Design review of a nanobody against a Clostridium DUF3343 domain-containing protein

The starting design was a 113-residue nanobody, modelled with its three CDR loops and part of its framework against helices and strands of a DUF3343 domain-containing protein from Clostridium. All structures and effects on binding described here were computed, not measured. Numbering runs sequentially along each chain and follows no antibody scheme.

Target: MAYYNNDNKEYIVVFQSYNGAIYLYNKLLRERCKAEIISTPCRISAGCTQSIKFKCEYMDIVQKNLKLYNIPIKGIYEIVKSNKRFNYVKIM

Starting design: QVQLQESGGGLVQPGGSLRLSCAASGTTVSNRIMGWYRQAPGKERELVASINGANMKNYAESVEGRFTISRDNVKNTLYLQMNSLKPEDTAMYYCRDFKYNSWGQGTQVTVSS

Predicted starting complex, target first:
């Protein structure tokens, strides 16, 4: 019976608004959530926007704040590393 | 700690239907982003469907309109209803919890005439 757990899994929240990343980041700081503001990968969005990268252990805190503050997002993406490249898979 | 057990796979003719189940323990399905993946022989595992705690759903383009993800909070079980099955849907299907990055052992779905 195979039972797999990859603790280094990371996700990206991509926002509908230009200010969404800093807005969510400030809420996450209040909860001691270790998240990073990053440039949104060009493969996800053509615009020059910011996104929030976070480890899977913070998924509940991120989802809670998105709902609590009614923050509009374009999606949540999983960062998938294959060989020498990062790919992004929309999971929500 | 987190355990996911898939079931409901089998052999079915094209156009048929199957319902997959994923029984969870050590986590709850009611407030998690969870998903179904599939892996055909010689191919990479791909996301088929996902659902979050607010019942928002996401589907791969290849299955949209034919597959439905759902959950039963009382039974702590995730479901994938697969209708209008095609030979291209033949694969091992896996349940996944994105918070704990946990997977089940898989259940085989085979669509052949």

The binder's Ile33, Leu47, Asn52 and Phe98 covered a largely nonpolar target patch around Met59, Ile91 and Met92, while its Ser50 and Asn58 hydrogen-bonded to the target backbone at Ile91 and Lys90, respectively. Salt bridges joined binder Arg32 and Lys99 to target Asp60, and binder Arg96 to target Glu78. Each mutant was made from the working design, meaning the best so far, and compared with it.

The first mutant, R32Y/N52H, replaced the arginine paired with target Asp60 and the asparagine resting on target Met92. Grafting it onto the starting design greatly loosened the predicted grip. No reliable pose emerged. Tyrosine cannot form a salt bridge, which may have mattered, though the histidine could also have been responsible.

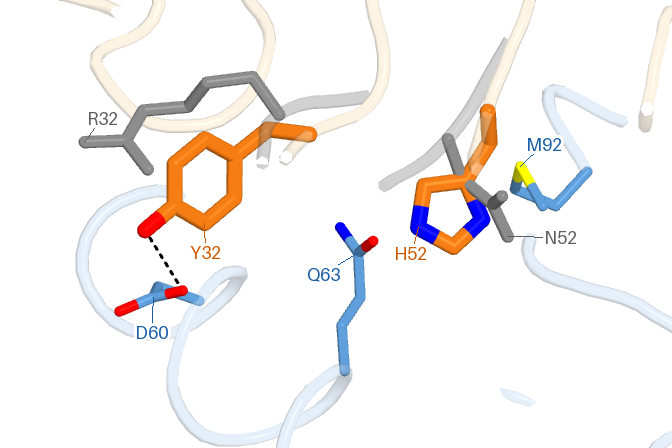
R32Y/N52H near target Asp60, Gln63 and Met92, with old side chains in gray, new ones in orange and target residues in blue. Here and below, any dashes link polar atoms that lie close in one sampled model; a bond that most other predictions lack is treated as absent in the text.

R32K/I33L changed the same arginine and the isoleucine lying against target Met59, Gln63, Ile91 and Met92. With this pair, the nanobody was predicted to bind far more tightly, and the mutant became the working design. Lys32 kept the salt bridge and also nestled against target Asp60, while Leu33 kept the isoleucine's partners. New hydrogen bonds linked the binder's Gly53 backbone to target Lys67 and its Arg96 to target Tyr11. Similar chemistry in a different shape probably let the interface settle better, although neither replacement was tested alone.

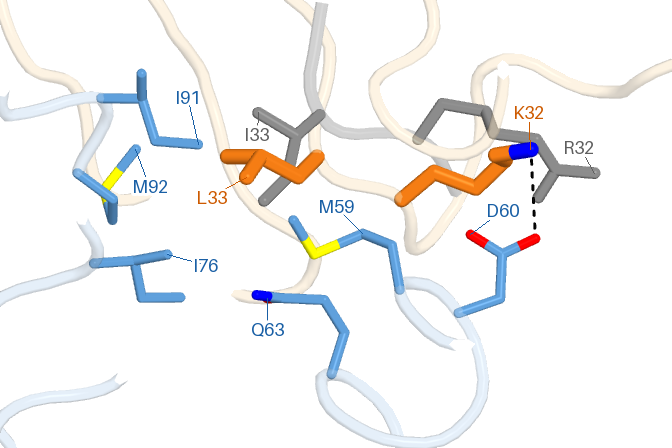
R32K/I33L among target Met59, Asp60, Gln63, Ile76, Ile91 and Met92.

S50I/K99F replaced the serine bonded to the backbone of target Ile91 and the lysine that touched target Glu57 and paired with Asp60. When it was modelled, the complex was destabilized. The nanobody took a different pose, with Ile50 against target Ile37 and Gln50, and its Phe99 lacking any consistent partner. Losing these polar attachments may have released it from the original site.

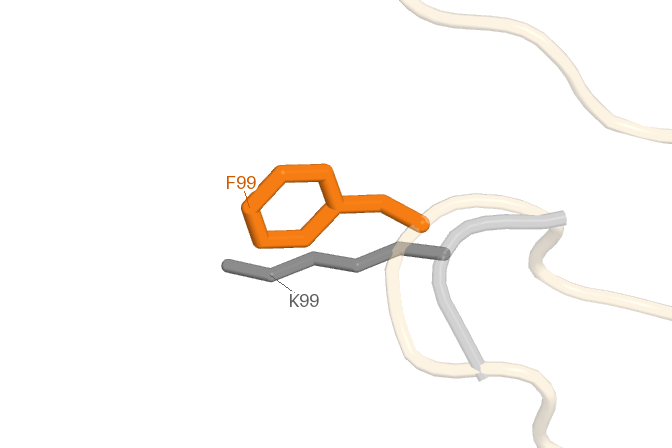
K99F, with the old binder laid onto the new pose and no target residue near enough to draw.

S50E/N58P changed that serine along with the asparagine lying against target Met92. Adding these to the working design loosened its computed grip by a wide margin. The pose was unresolved. Glutamate plausibly fitted poorly so near the target backbone, and proline may have distorted the end of CDR2.

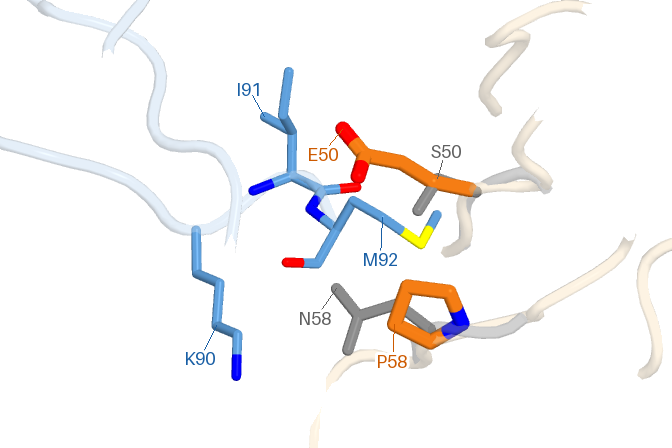
S50E/N58P laid onto the earlier pose, beside target Lys90, Ile91 and Met92.

I51G/N52G removed the side chains of Ile51, which grazed target Met92, and Asn52, which rested on it. With the two glycines, binding was predicted to be weaker. The pose shifted, both glycines made only glancing contact, and the hydrogen bond to target Lys67 disappeared. A more flexible CDR2 may have cost more than the fresh contacts with target Val89, Ile91 and Met92 returned.

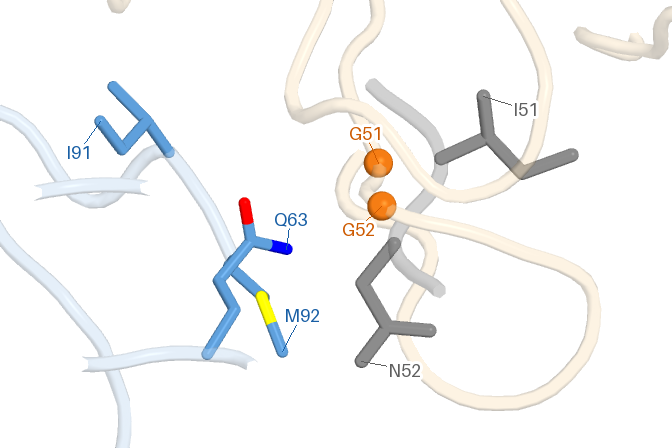
I51G/N52G near target Gln63, Ile91 and Met92.

N52I/K99M replaced the asparagine on target Met92 and the lysine beside target Glu57 and Asp60. The modelled complex was strongly destabilized. Ile52 touched target Gln63 and Met92, and Met99 still lay against target Asp60, but both salt bridges to that aspartate were gone, including the one from binder Lys32. Leaving the acid unpaired was a likely cost, as was losing the hydrogen bond to target Lys67.

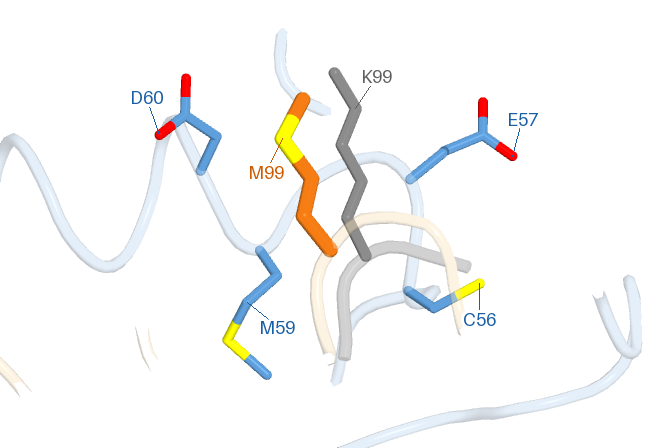
K99M beside target Cys56, Glu57, Met59 and Asp60.

R96T/F98Q altered CDR3, where Arg96 bonded to target Glu78 and Tyr11, and Phe98 lay against target Tyr11, Met59 and Ile91 while its backbone hydrogen-bonded to that tyrosine. Grafting in the pair sharply weakened the predicted hold. The nanobody could not be placed with confidence, perhaps because a salt bridge and a broad aromatic surface were removed together.

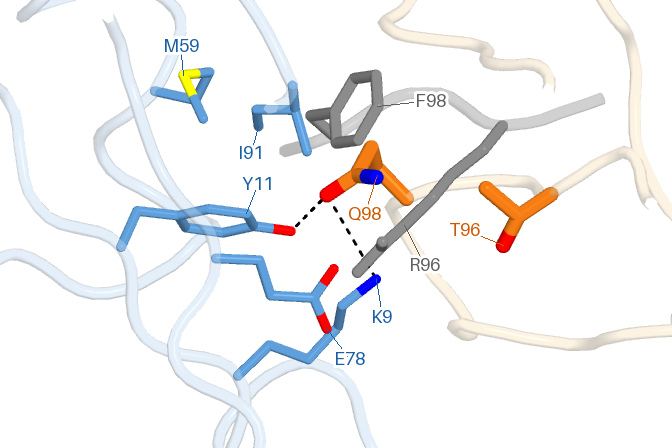
R96T/F98Q among target Lys9, Tyr11, Met59, Glu78 and Ile91.

L33V/G53A changed the leucine on the target's nonpolar patch and the glycine whose backbone bonded to target Lys67. With these, the binder was expected to bind much less tightly. Val33 no longer reached target Ile91, and binder Phe98 lost contact with target Met59. Ala53 touched target Gln63 but lacked the hydrogen bond. Valine was probably too short to fill the patch, and alanine perhaps too small to repay the lost bond.

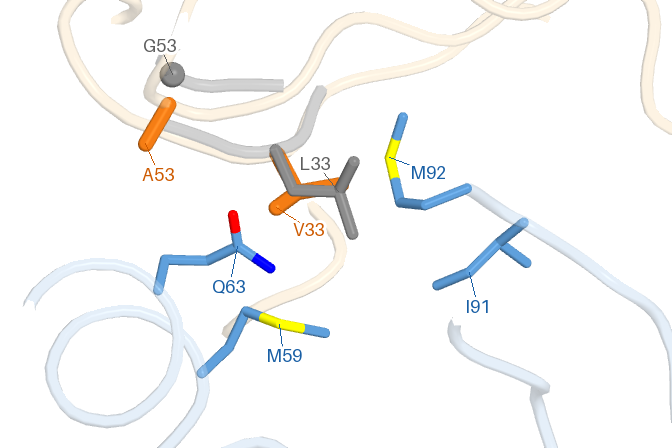
L33V/G53A near target Met59, Gln63, Ile91 and Met92.

G53N/N58G exchanged the glycine bonded to target Lys67 and the asparagine against target Met92. When the exchange was modelled, the complex was far less stable. The binder sat differently, with Asn53 hydrogen-bonded to target Ser39 and Gly58 just brushing target Tyr18, Asn19 and Ile22. The move suggested that CDR2 no longer suited its original site.

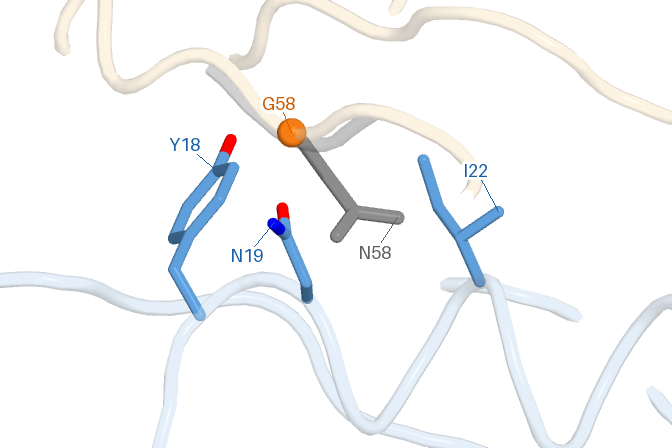
N58G near target Tyr18, Asn19 and Ile22, with the old binder laid onto the new pose.

N52M/G53I put nonpolar side chains in place of the asparagine on target Met92 and the glycine bonded to target Lys67. The graft left the predicted grip about the same and was not carried forward. Met52 reached target Gln63, Ile76 and Met92, while Ile53 lay against target Gln63 and Lys67 and made a backbone hydrogen bond to the former. These gains may have been offset elsewhere, since binder Leu33 lost target Gln63 and binder Arg96 lost its bond to target Tyr11.

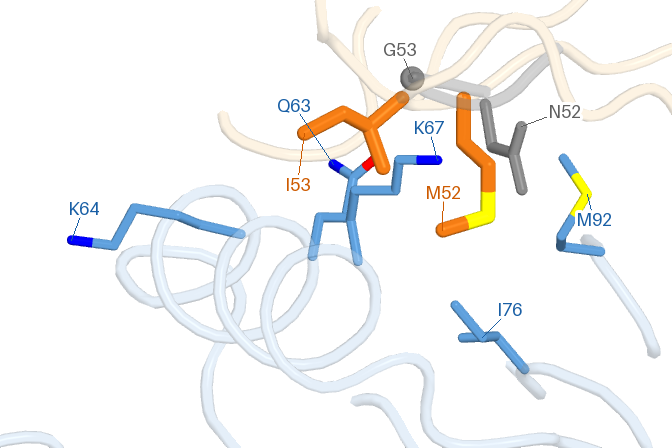
N52M/G53I among target Gln63, Lys64, Lys67, Ile76 and Met92.

S50D/F98H replaced two partners of target Ile91, the serine on its backbone and the phenylalanine lying against it. With both changed, predicted binding was far weaker. No dependable pose was found. A charge beside the target backbone and a smaller, more polar ring on the nonpolar patch were both plausible causes.

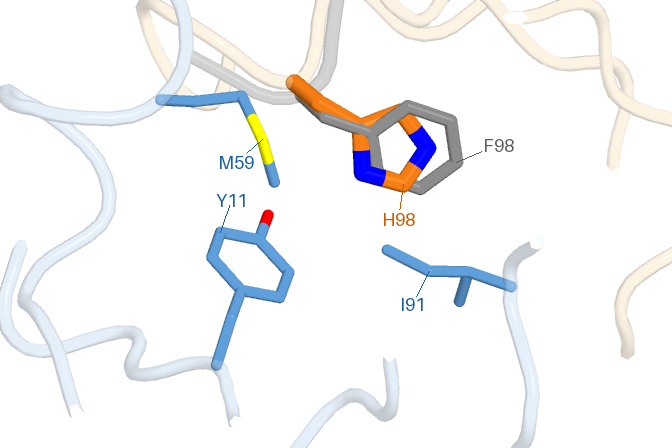
F98H laid onto the earlier pose, beside target Tyr11, Met59 and Ile91.

N31E/K99I changed an asparagine that only skimmed target Lys67 and the lysine paired with target Asp60. In the model, the complex was heavily destabilized. Its arrangement was uncertain, but adding an acid and removing a base probably suited the surface around target Glu57 and Asp60 poorly.

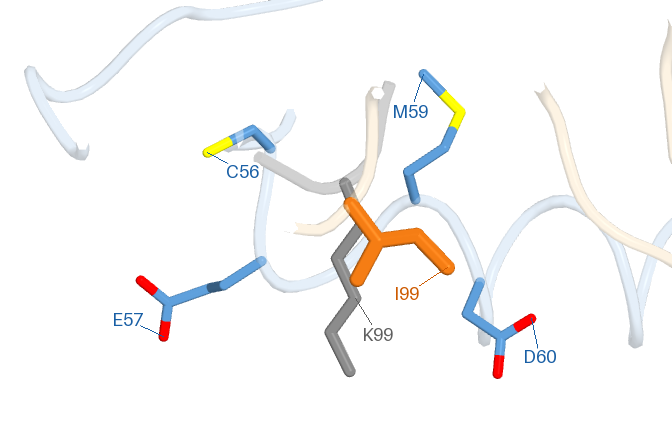
K99I beside target Cys56, Glu57, Met59 and Asp60.

L33Q/F98I replaced the leucine and phenylalanine that shared target Met59 and Ile91. Introducing the pair greatly loosened the computed grip. The binder found no well-defined position. A polar glutamine and the loss of the flat ring may have left the nonpolar patch poorly covered.

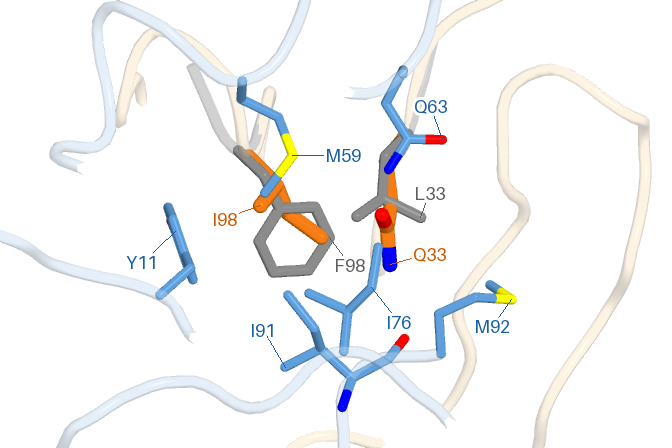
L33Q/F98I laid onto the earlier pose, among target Tyr11, Met59, Gln63, Ile76, Ile91 and Met92.

L33M/R96L changed that leucine and the arginine that bonded to target Glu78 and Tyr11 while sitting near the like charge of target Lys9. With these replacements, the nanobody was predicted to bind far less tightly. There was no trustworthy pose to inspect. Since methionine stays nonpolar, the arginine's lost bonds seemed the likelier cause.

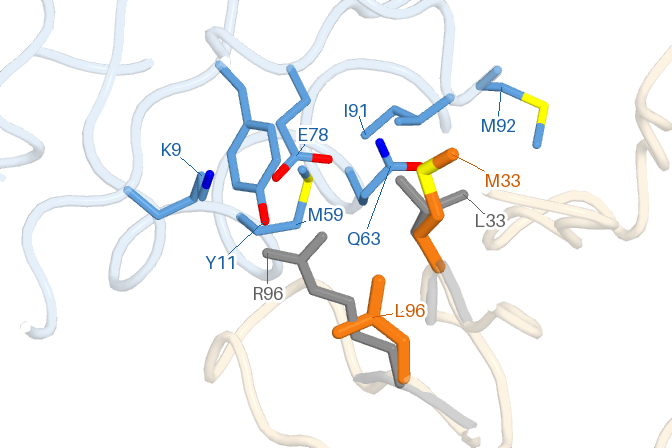
L33M/R96L laid onto the earlier pose, with target residues including Lys9, Tyr11, Met59 and Glu78.

S50A/N58F removed the hydroxyl of the serine bonded to target Ile91 and put a ring in place of the asparagine on target Met92. When it was modelled, the complex lost much of its stability. No clear pose remained. Even alanine may have been costly because its side chain cannot hydrogen-bond, although the ring could also have crowded the target strand.

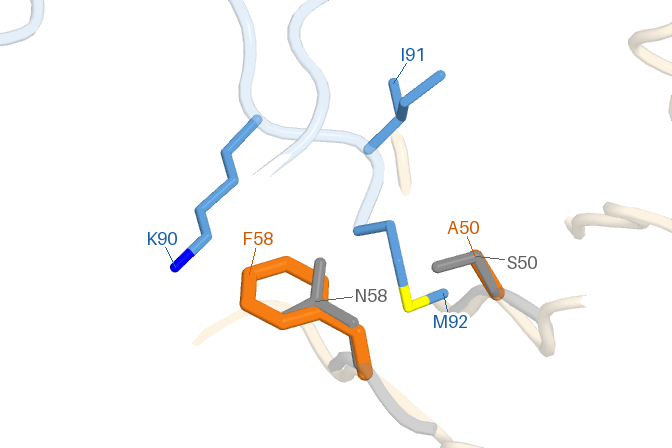
S50A/N58F laid onto the earlier pose, beside target Lys90, Ile91 and Met92.

L33I/R96T returned the leucine on the nonpolar patch to isoleucine and replaced the arginine paired with target Glu78. Grafting these in made the predicted grip much looser. The pose was indeterminate. Isoleucine had supported a defined pose in the starting design, whereas every mutant lacking Arg96 had lost it, which pointed to the arginine without isolating it.

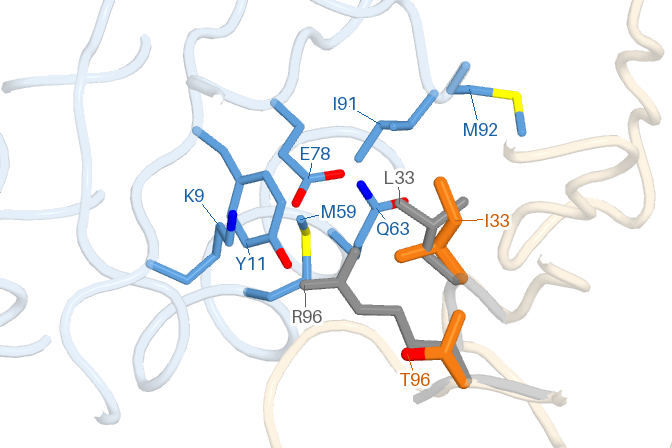
L33I/R96T laid onto the earlier pose, with target residues including Tyr11, Met59, Glu78 and Ile91.

G53L/N58K replaced the glycine bonded to target Lys67 and the asparagine against target Met92. With this pair, the binder was predicted to bind more tightly, and the mutant became the working design. Leu53 lay along target Gln63 and Lys67, and Lys58 stretched across target Lys90, Ile91 and Met92. The broader contact probably outweighed losing the glycine's hydrogen bond and the salt bridge from binder Lys99 to target Asp60, though the credit could not be divided between the replacements.

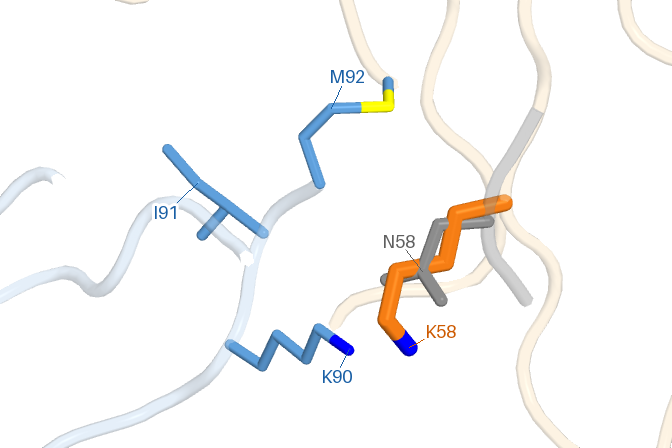
N58K beside target Lys90, Ile91 and Met92.

N55D/M56I changed an asparagine with no lasting target contact and a methionine that grazed target Met92. The modelled complex was essentially unaffected, and the pair was not kept. Asp55 had no steady partner either, and Ile56 only brushed target Met92, so both positions were probably too peripheral to matter much.

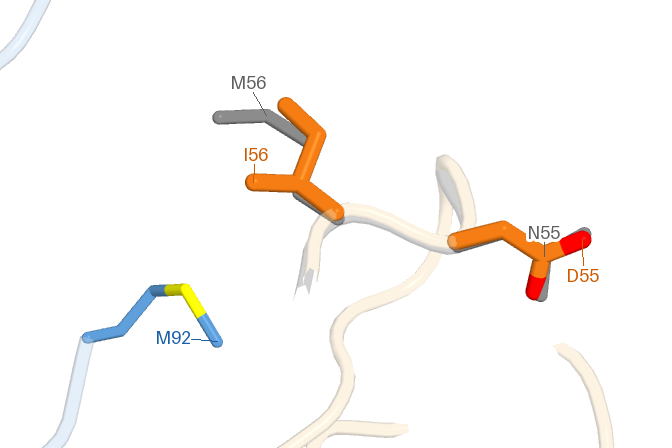
N55D/M56I with target Met92.

The best design overall carried R32K/I33L/G53L/N58K. Its interface was modelled with confidence, and it was predicted to bind far better than the starting design.

Final design: QVQLQESGGGLVQPGGSLRLSCAASGTTVSNKLMGWYRQAPGKERELVASINLANMKKYAESVEGRFTISRDNVKNTLYLQMNSLKPEDTAMYYCRDFKYNSWGQGTQVTVSS

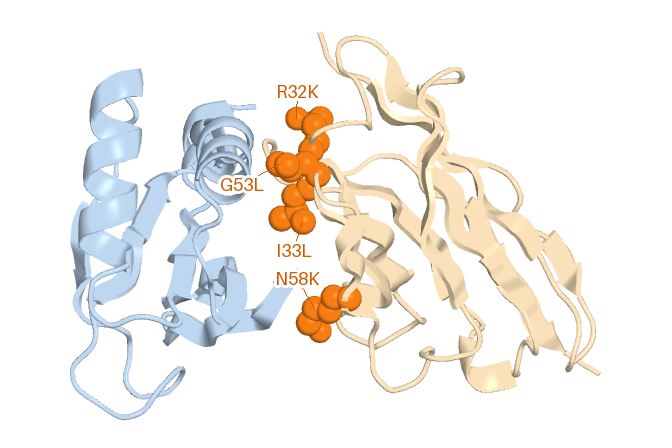
The whole final complex, with the target pale blue, the binder pale orange and side chains that differ from the start as orange spheres.

The predictions favored nonpolar cover for target Met59, Ile91 and Met92, supplied by leucine at binder position 33 and phenylalanine at 98, with support from framework Leu47. Around this core they favored a small hydrogen-bonding serine at 50 for the backbone of target Ile91, and arginine at 96, with framework Tyr37, for target Glu78. The target's acidic Glu57 and Asp60 were best met by lysines at binder positions 32 and 99, although only Lys32 retained a salt bridge. CDR2 offered room for longer side chains, with leucine at 53 along the target helix and lysine at 58 along the strand favored as a pair.

The predictions argued against short or polar residues at 33, acids at 50, paired glycines at 51 and 52, and giving up the binder's Ser50, Arg96, Phe98 or positive charges at 32 and 99. Because every mutant carried two replacements, each of these single-position preferences remained an inference.